# Editing a minibinder against a Clostridium haemolyticum ROK family protein

The starting design is a 63-residue minibinder that lays one of its strands alongside a strand of its target, a ROK family protein from Clostridium haemolyticum.

Target sequence: MRIGIDLGGTNIAAGLVDNNGVLVSKANVKTNLNDNGKFIIDDMVSLIKKLLDGNNLDINDLSSIGIGVPGTVRYEKGIVAECVNLGWKEIPLAENINYKIKEMFNTEKKRFNTN

Starting binder sequence: MKVKLKNAIGIDLKKNKYFKPWVIVLDDGSDPVFRFDPDKPPSKEEVIEEAKKRGFEIESIDE

A model of the two together, with the target as the first chain:
Amino acid sequence: MRIGIDLGGTNIAAGLVDNNGVLVSKANVKTNLNDNGKFIIDDMVSLIKKLLDGNNLDINDLSSIGIGVPGTVRYEKGIVAECVNLGWKEIPLAENINYKIKEMFNTEKKRFNTN
Amino acid sequence: MKVKLKNAIGIDLKKNKYFKPWVIVLDDGSDPVFRFDPDKPPSKEEVIEEAKKRGFEIESIDE
């Protein structure tokens, strides 16, 4: 399974797709521009979780994520170089997404172990 | 149908590395998310050709 995200200045749209490119599920949320878009990454992670949970999947079922942004990127480093709409400059987007997804995954696994 | 090609960042969750995807955004009121293969990311020309094969008209390209 793969997830694609369209990060816009007003709306964040996420889609869960199978390996044949067929859209399985979608979710969206308004883009929160407060504090230079500080909460946008958490909102994207929440959308990813919502899509996985809503389809009875976990993070291990997800092979890749693609995030479309309205600005310029340095994709080799996973950095958004400039995104004026969001107030972003030199944001390590992929590193933050990857970290927060794995943090969320570890929290879910530990919860199962406590009971 | 008109589309935009957005700059994008790809995360390969299996290999824990980044790659260059291309994201096609449909402007017809749907929420389209186009796919990419982390092992064989398409070139700009390949994405443009695929969009044309699907009957999309490319309105703009972010680079």

Binder Ile9, Ile11 and Leu13 pair backbones with target Ile67, Ile65 and Ser63, while binder Lys6 and Asp31 form salt bridges with target Asp6 and Lys26. Every structure and binding change here is a computer prediction rather than an observation.

Each mutant is built from and compared with the template, the best design so far. Edited residues always belong to the binder, and the residues they touch to the target.

## Alanine 8 to arginine, asparagine 16 to tyrosine, valine 33 to tyrosine

Loop residue Ala8 grazes target Ile67, Gly68, Val73 and Tyr75, strand residue Asn16 hydrogen-bonds to Lys102, and loop residue Val33 has no steady partner. These edits: keep or toss, binding-wise?

Toss; predicted binding worsens. The mutant has no reliable placement on the target. Arginine may crowd the paired strands, but any of the edits could be responsible.

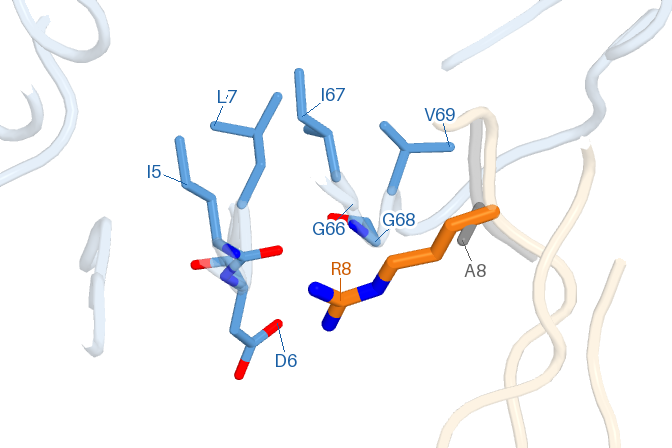
Alanine 8 to arginine, overlaid on the template's pose near target Ile67, Gly68 and Val69, with the old side chain gray, the new one orange and target residues blue. Only one of the repeated predictions is pictured each time, with dashes for its possible hydrogen bonds; some don't hold up in repeat predictions, and the text doesn't count them.

## Lysine 20 to tyrosine

Lys20, in a binder loop, rests against target Tyr75. Suppose tyrosine replaced it. What would happen to binding?

Probably little change, so the template stays. Tyr20 touches Tyr75 and Gly78 and hydrogen-bonds to their backbones. However, the pose shifts and binder Lys6 and Asn7 lose hold of target Val69, perhaps cancelling the gain.

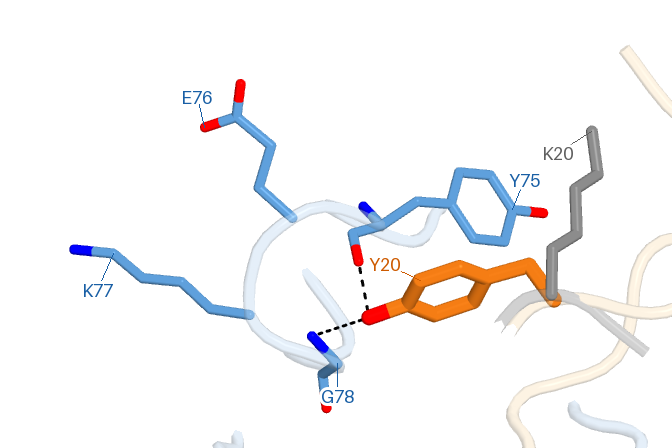
Lysine 20 to tyrosine, beside target Tyr75 and Gly78.

## Valine 33 to glutamate

Loop residue Val33 makes no lasting target contact. Is the binder improved by glutamate here?

It appears not; predicted binding holds level, and the template stands. Glu33 finds no partner either, so its charge presumably stays in solvent.

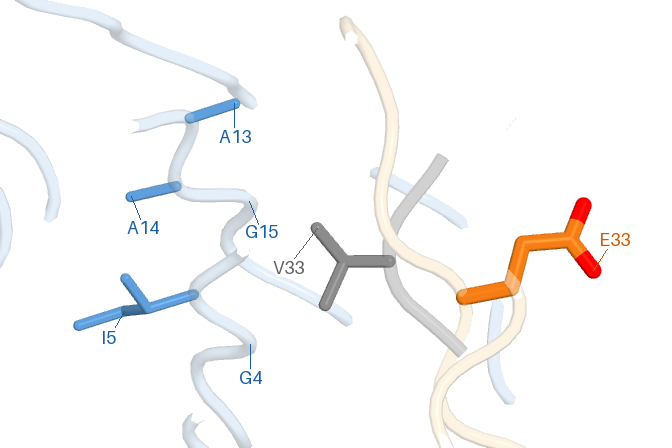
Valine 33 to glutamate, near target Gly4, Ile5 and Ala13.

## Serine 30 to isoleucine, proline 32 to isoleucine

Neither loop residue steadily touches the target. What is the net effect on binding when both become isoleucine?

No net effect is predicted, and neither edit is kept. Ile30 brushes target Ala13, Gly15 and Leu23, Ile32 finds nothing, and binder Asp31 loses its salt bridge. Nonpolar bulk probably offers little unless it is buried.

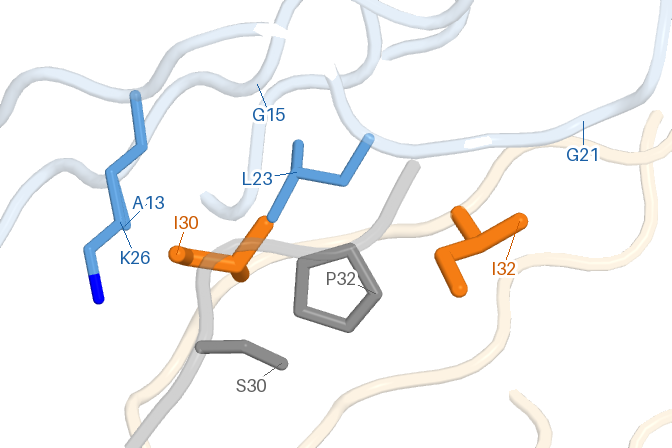
Serine 30 and proline 32 to isoleucine, with the old binder overlaid on the new pose near target Ala13, Gly15 and Leu23.

## Tyrosine 18 to proline, phenylalanine 36 to leucine, serine 43 to threonine

Strand residue Tyr18 touches target Lys77, Gly78 and Ala94 and bonds to Glu95's backbone. In loops, Phe36 covers Ile65 and Gly66 and makes a backbone bond to Arg2, while Ser43 is free. Keep or toss?

Either, as modelled binding is unaffected; the template stays. Pro18 meets Lys77 and Phe112, Leu36 meets Arg2, Ile3 and Gly66 with a backbone bond to Ser64, and Thr43 remains free. The new contacts seem to offset the old.

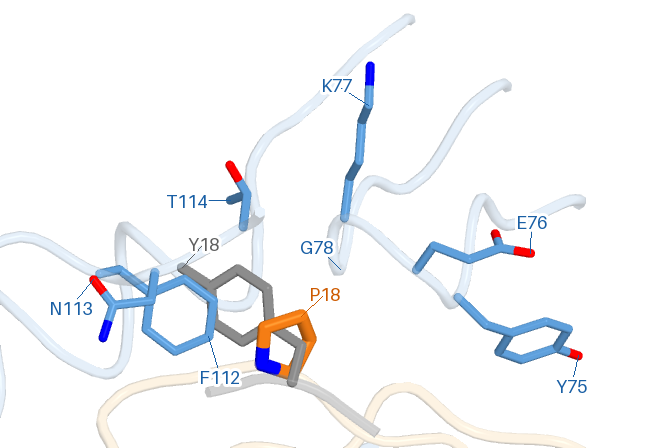
Tyrosine 18 to proline, near target Lys77 and Phe112.

## Isoleucine 9 to threonine, phenylalanine 19 to isoleucine, lysine 20 to phenylalanine

Strand residue Ile9 nestles among target Val73, Gly78, Ile79 and Leu93. Phe19, on another strand, touches Ser64, and Lys20 touches Tyr75. Suppose all three edits were introduced. What would happen to binding?

It would probably weaken sharply, so they are dropped. No dependable pose emerges. Threonine's hydroxyl in a greasy pocket is a plausible cause, though that edit is not tested alone.

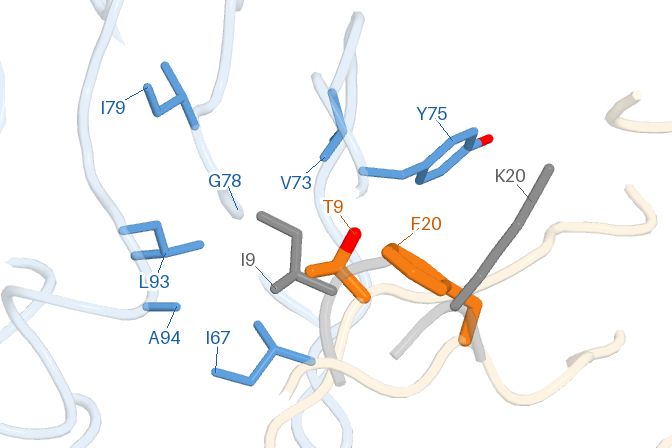
Isoleucine 9 to threonine and lysine 20 to phenylalanine, near target Val73, Tyr75, Ile79 and Leu93.

## Asparagine 16 to aspartate, glycine 29 to serine, aspartate 31 to methionine

Asn16 bonds to target Lys102, loop residue Gly29 is unengaged, and Asp31 pairs with Lys26. Is the binder improved by these edits?

It appears not; the prediction hardly moves, and the template remains. Asp16 bonds to Asn98 instead, Ser29 grazes Lys26, and Met31 leans on Leu23. Nonpolar contact may substitute for the lost salt bridge.

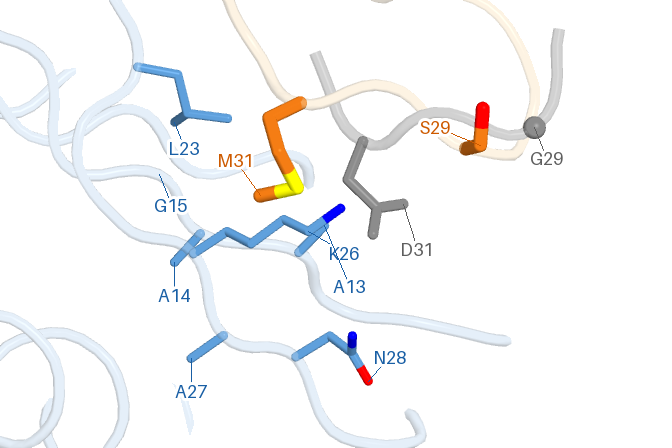
Aspartate 31 to methionine and glycine 29 to serine, near target Leu23 and Lys26.

## Valine 23 to tyrosine, aspartate 31 to serine, phenylalanine 36 to valine

Strand residue Val23 just reaches target Gly68, Asp31 pairs with Lys26, and Phe36 covers Ile65 and Gly66. What is the net effect of these edits on binding?

None is predicted, and the template is unchanged. Tyr23 and Ser31 lack steady partners, and Val36 only skims Ser64. The contacts do not explain why these losses cost so little.

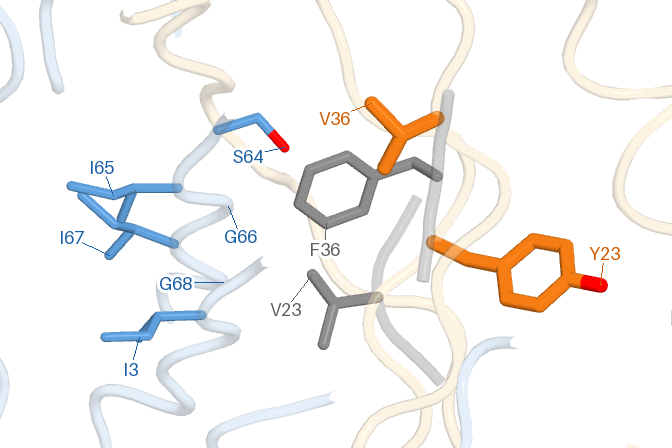
Valine 23 to tyrosine and phenylalanine 36 to valine, near target Ser64, Gly66 and Gly68.

## Asparagine 7 to arginine, phenylalanine 36 to valine

Strand residue Asn7 bonds to the backbones of target Val69 and Gly71 and touches Val73. Phe36 lies over Ile65 and Gly66. Keep or toss?

Keep; predicted binding improves, and this mutant becomes the template. Arg7 gives up those bonds and lies against Tyr75. Val36 touches Arg2 and Gly66, with a backbone bond to Ser64, and binder Asp37 reaches Arg2. The smaller side chain may let this loop settle closer, but neither edit is isolated.

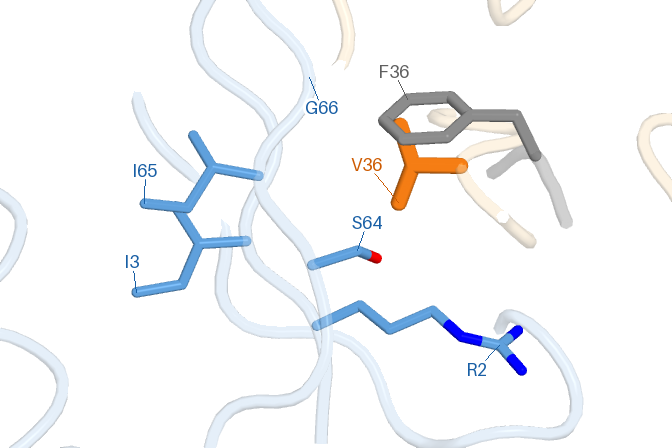
Phenylalanine 36 to valine, near target Arg2, Ser64 and Gly66.

## Valine 23 to phenylalanine, glycine 29 to serine, aspartate 31 to proline

Val23 and Gly29 now have no steady partners, while Asp31 touches target Leu23 and pairs with Lys26. Suppose these edits were introduced. What would happen to binding?

It would likely improve, making this the template. Phe23 spreads across target Gly4, Gly66, Ile67 and Gly68, and Ser29 grazes Asn11, Ala13 and Asn28. Pro31 sits against Ala14, Gly15, Leu23 and Lys26, and binder Pro32 gains Gly4 and Ile5.

Glycines leave a flat surface that suits a ring, though the earlier tyrosine did not settle there, possibly because of its hydroxyl. Proline may also stiffen the loop. The credit belongs to the set.

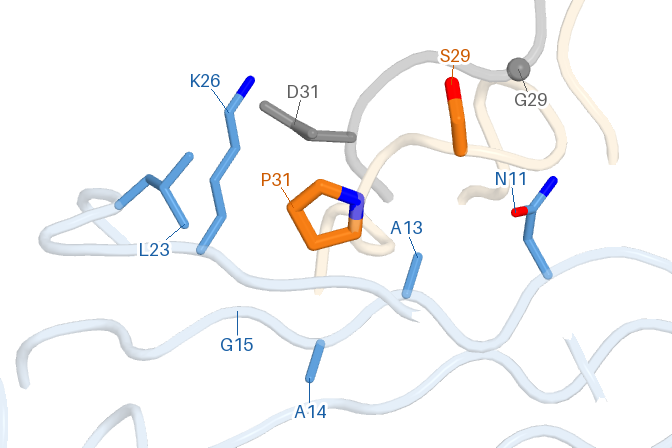
Aspartate 31 to proline and glycine 29 to serine, near target Asn11, Ala14, Leu23 and Lys26.

## Arginine 7 to proline

Arg7 lies against target Tyr75. Is the binder improved by proline here?

It appears not; computed binding is about the same, and arginine stays. Pro7 also touches Tyr75, suggesting that the positive charge is dispensable.

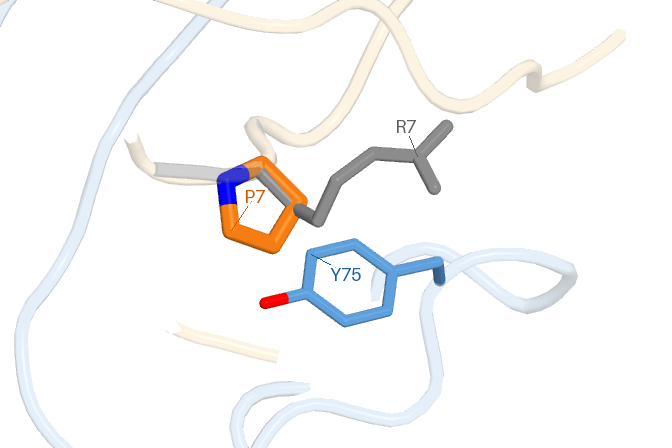
Arginine 7 to proline, beside target Tyr75.

## Phenylalanine 34 to proline, valine 36 to tyrosine

Loop residue Phe34 touches target Ile3, Gly4 and Val17. Val36 touches Ile65 and Gly66 and makes backbone bonds to Arg2 and Ser64. What is the net effect of these edits on binding?

A predicted net loss, so both are discarded. Pro34 retains only Val17. Tyr36 bonds to Arg2 and Ser64 but leaves Ile65 and Gly66. Reduced coverage of the target's strands by either residue could be the cause.

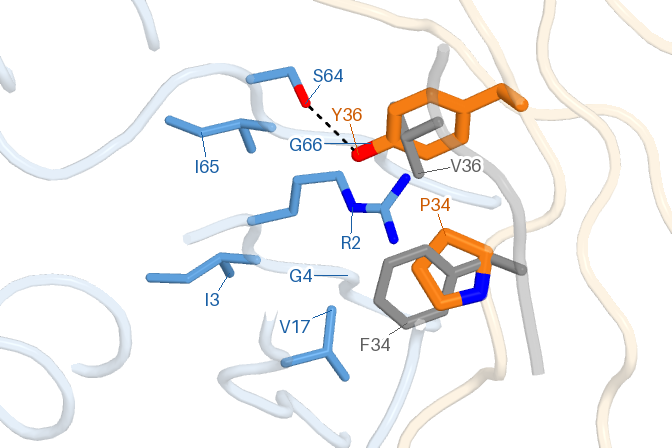
Valine 36 to tyrosine and phenylalanine 34 to proline, with the old binder overlaid on the new pose near target Arg2, Val17 and Gly66.

## Lysine 14 to isoleucine

Loop residue Lys14 bonds to the backbone of target Asn60 and touches Ser63. Isoleucine here: keep or toss?

Either; predicted binding is unaffected, and lysine stays. Ile14 retains Ser63 without the hydrogen bond, which is probably exposed to water and worth little.

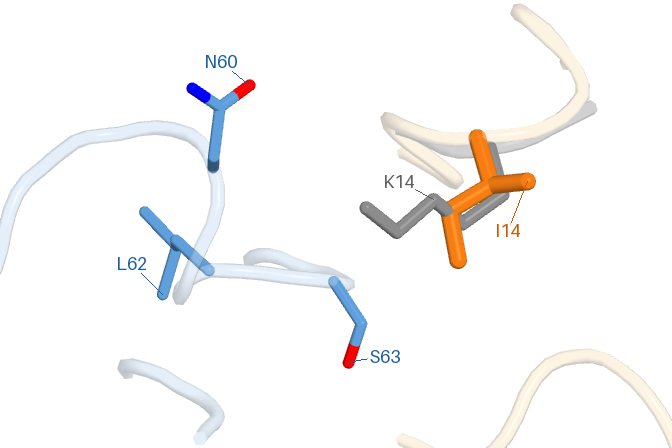
Lysine 14 to isoleucine, near target Asn60 and Ser63.

## Arginine 7 to proline, serine 30 to isoleucine, valine 36 to tyrosine

Arg7 touches target Tyr75, Ser30 skims Ala13, and Val36 contacts Arg2 and Ser64 through Gly66. Suppose these edits were combined. What would happen to binding?

It would probably weaken, so the template stands. Pro7 and Ile30 keep the same partners, but Tyr36 holds only a backbone bond to Arg2. Suspicion falls on tyrosine, since the other edits appeared in neutral mutants. Phenylalanine fitted here earlier, so the hydroxyl may matter more than ring size.

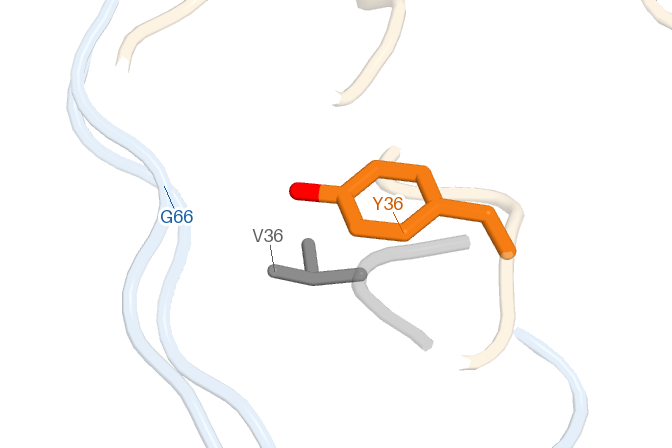
Valine 36 to tyrosine, with the old binder overlaid on the new pose near target Gly66.

## Arginine 35 to phenylalanine

Loop residue Arg35 only grazes target Asn20. Is the binder improved by phenylalanine here?

It appears so in the model, and this mutant becomes the template. Phe35 has no steady target contact, but binder Phe23 gains Ile5 and Phe34 gains Gly15, while Val36 loses Ile65 and its bond to Arg2. The benefit may come indirectly from a reshaped loop; the contacts leave this unsettled.

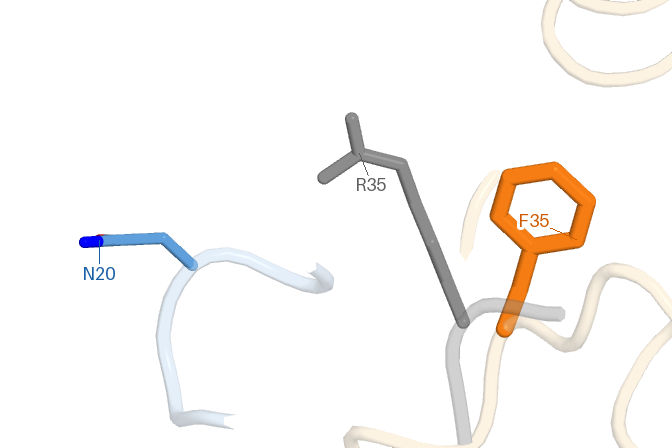
Arginine 35 to phenylalanine, near target Asn20.

## Tyrosine 18 to isoleucine, serine 29 to tyrosine, phenylalanine 34 to glutamine

Tyr18 touches target Lys77 and Ala94 and bonds to Glu95's backbone. Ser29 makes a backbone bond to Asn28, and Phe34 covers Arg2, Ile3, Gly4, Gly15 and Val17. What is the net effect of these edits on binding?

A predicted net gain, giving a new template. Ile18 sits among Lys77, Gly78, Ala94 and Phe112, and Tyr29 rests on Asn11. Gln34 keeps Val17 and hydrogen-bonds to the backbones of Gly4 and Gly15. Accessible glycine backbone plausibly suits an amide, although no single edit can be credited.

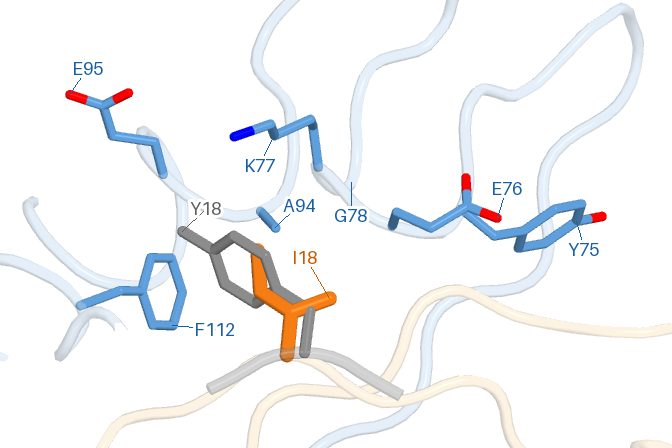
Tyrosine 18 to isoleucine, near target Lys77, Ala94 and Phe112.

## Leucine 13 to histidine, tyrosine 29 to threonine

Loop residue Leu13 pairs backbones with target Ser63 and nestles against Leu62 and Ile65. Tyr29 rests on Asn11. Keep or toss?

Toss; predicted binding worsens greatly. His13 turns to Ile59 and bonds to the backbones of Ile59 and Leu62, abandoning Ser63 and Ile65. Thr29 bonds to Asn28 as serine did. That resemblance points toward histidine, whose polar ring probably unseats the end of the strand pairing.

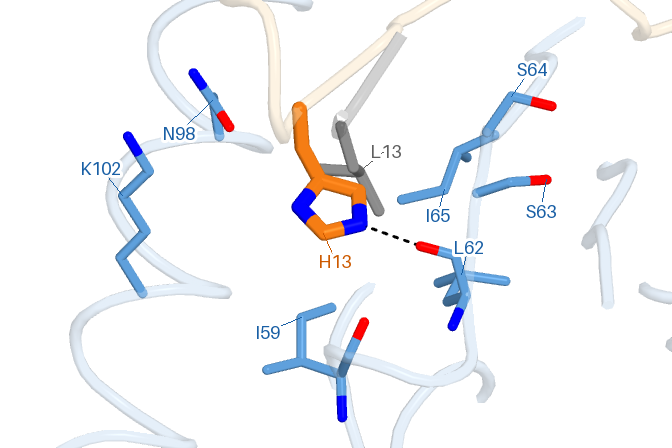
Leucine 13 to histidine, near target Ile59, Leu62, Ser63 and Ile65.

## Valine 36 to leucine

Val36 touches target Arg2 and makes a backbone bond to Ser64. Suppose leucine replaced it. What would happen to binding?

Probably very little, so valine stays. Leu36 adds Ile65 and Gly66, but binder Lys6 loses its salt bridge and Phe23 loses Ile5. The changes may balance out.

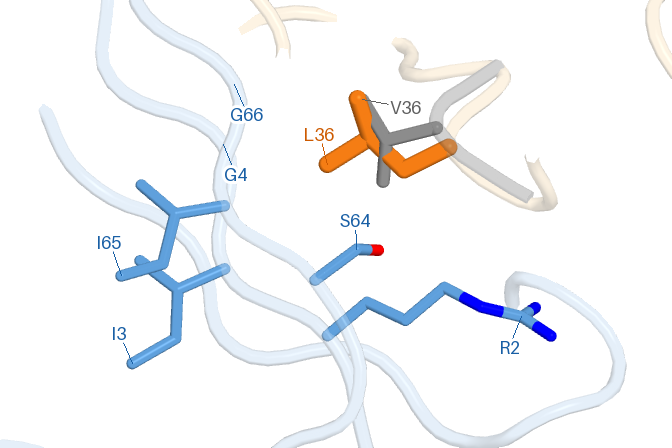
Valine 36 to leucine, near target Arg2, Ile65 and Gly66.

## The overall best design

Final binder sequence: MKVKLKRAIGIDLKKNKIFKPWFIVLDDYSPPVQFVDPDKPPSKEEVIEEAKKRGFEIESIDE

This binder carries Arg7, Ile18, Phe23, Tyr29, Pro31, Gln34, Phe35 and Val36. It is predicted to bind far better than the starting design, with a confidently modelled interface.

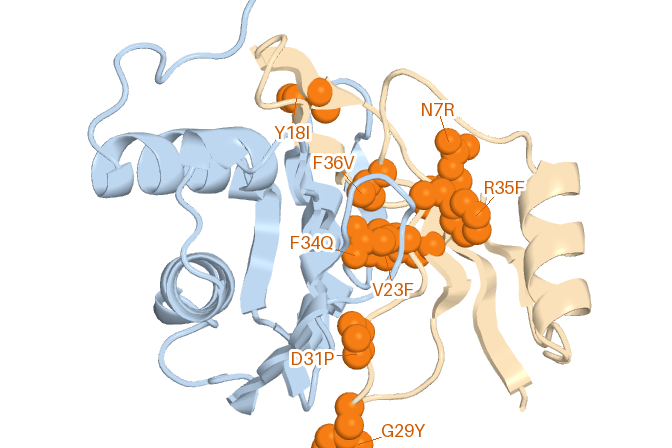
The final complex, with the target pale blue, the binder pale orange and side chains that differ from the start as orange spheres.

## What this target wants

The predictions favor backbone pairing with target Ser63, Ile65 and Ile67, supported by aliphatic side chains at binder positions 9, 11 and 13. They also favor, on the evidence of combined edits, phenylalanine at binder position 23 over the glycine-rich strands, proline at 31 against target Leu23, an amide at 34 for backbone bonds, and a nonpolar residue at 18 near target Ala94 and Phe112.

Binder position 36 accepts valine or leucine, and phenylalanine at 35 is favored despite lacking a steady contact. Positions 7, 14, 20 and 33 tolerate the single edits tried.

The predictions argue against polar residues at binder positions 9 and 13 and tyrosine at 36, and less clearly against arginine at 8 or proline at 34. Each of these warnings comes from mutants with several edits, so the individual blame is inferred.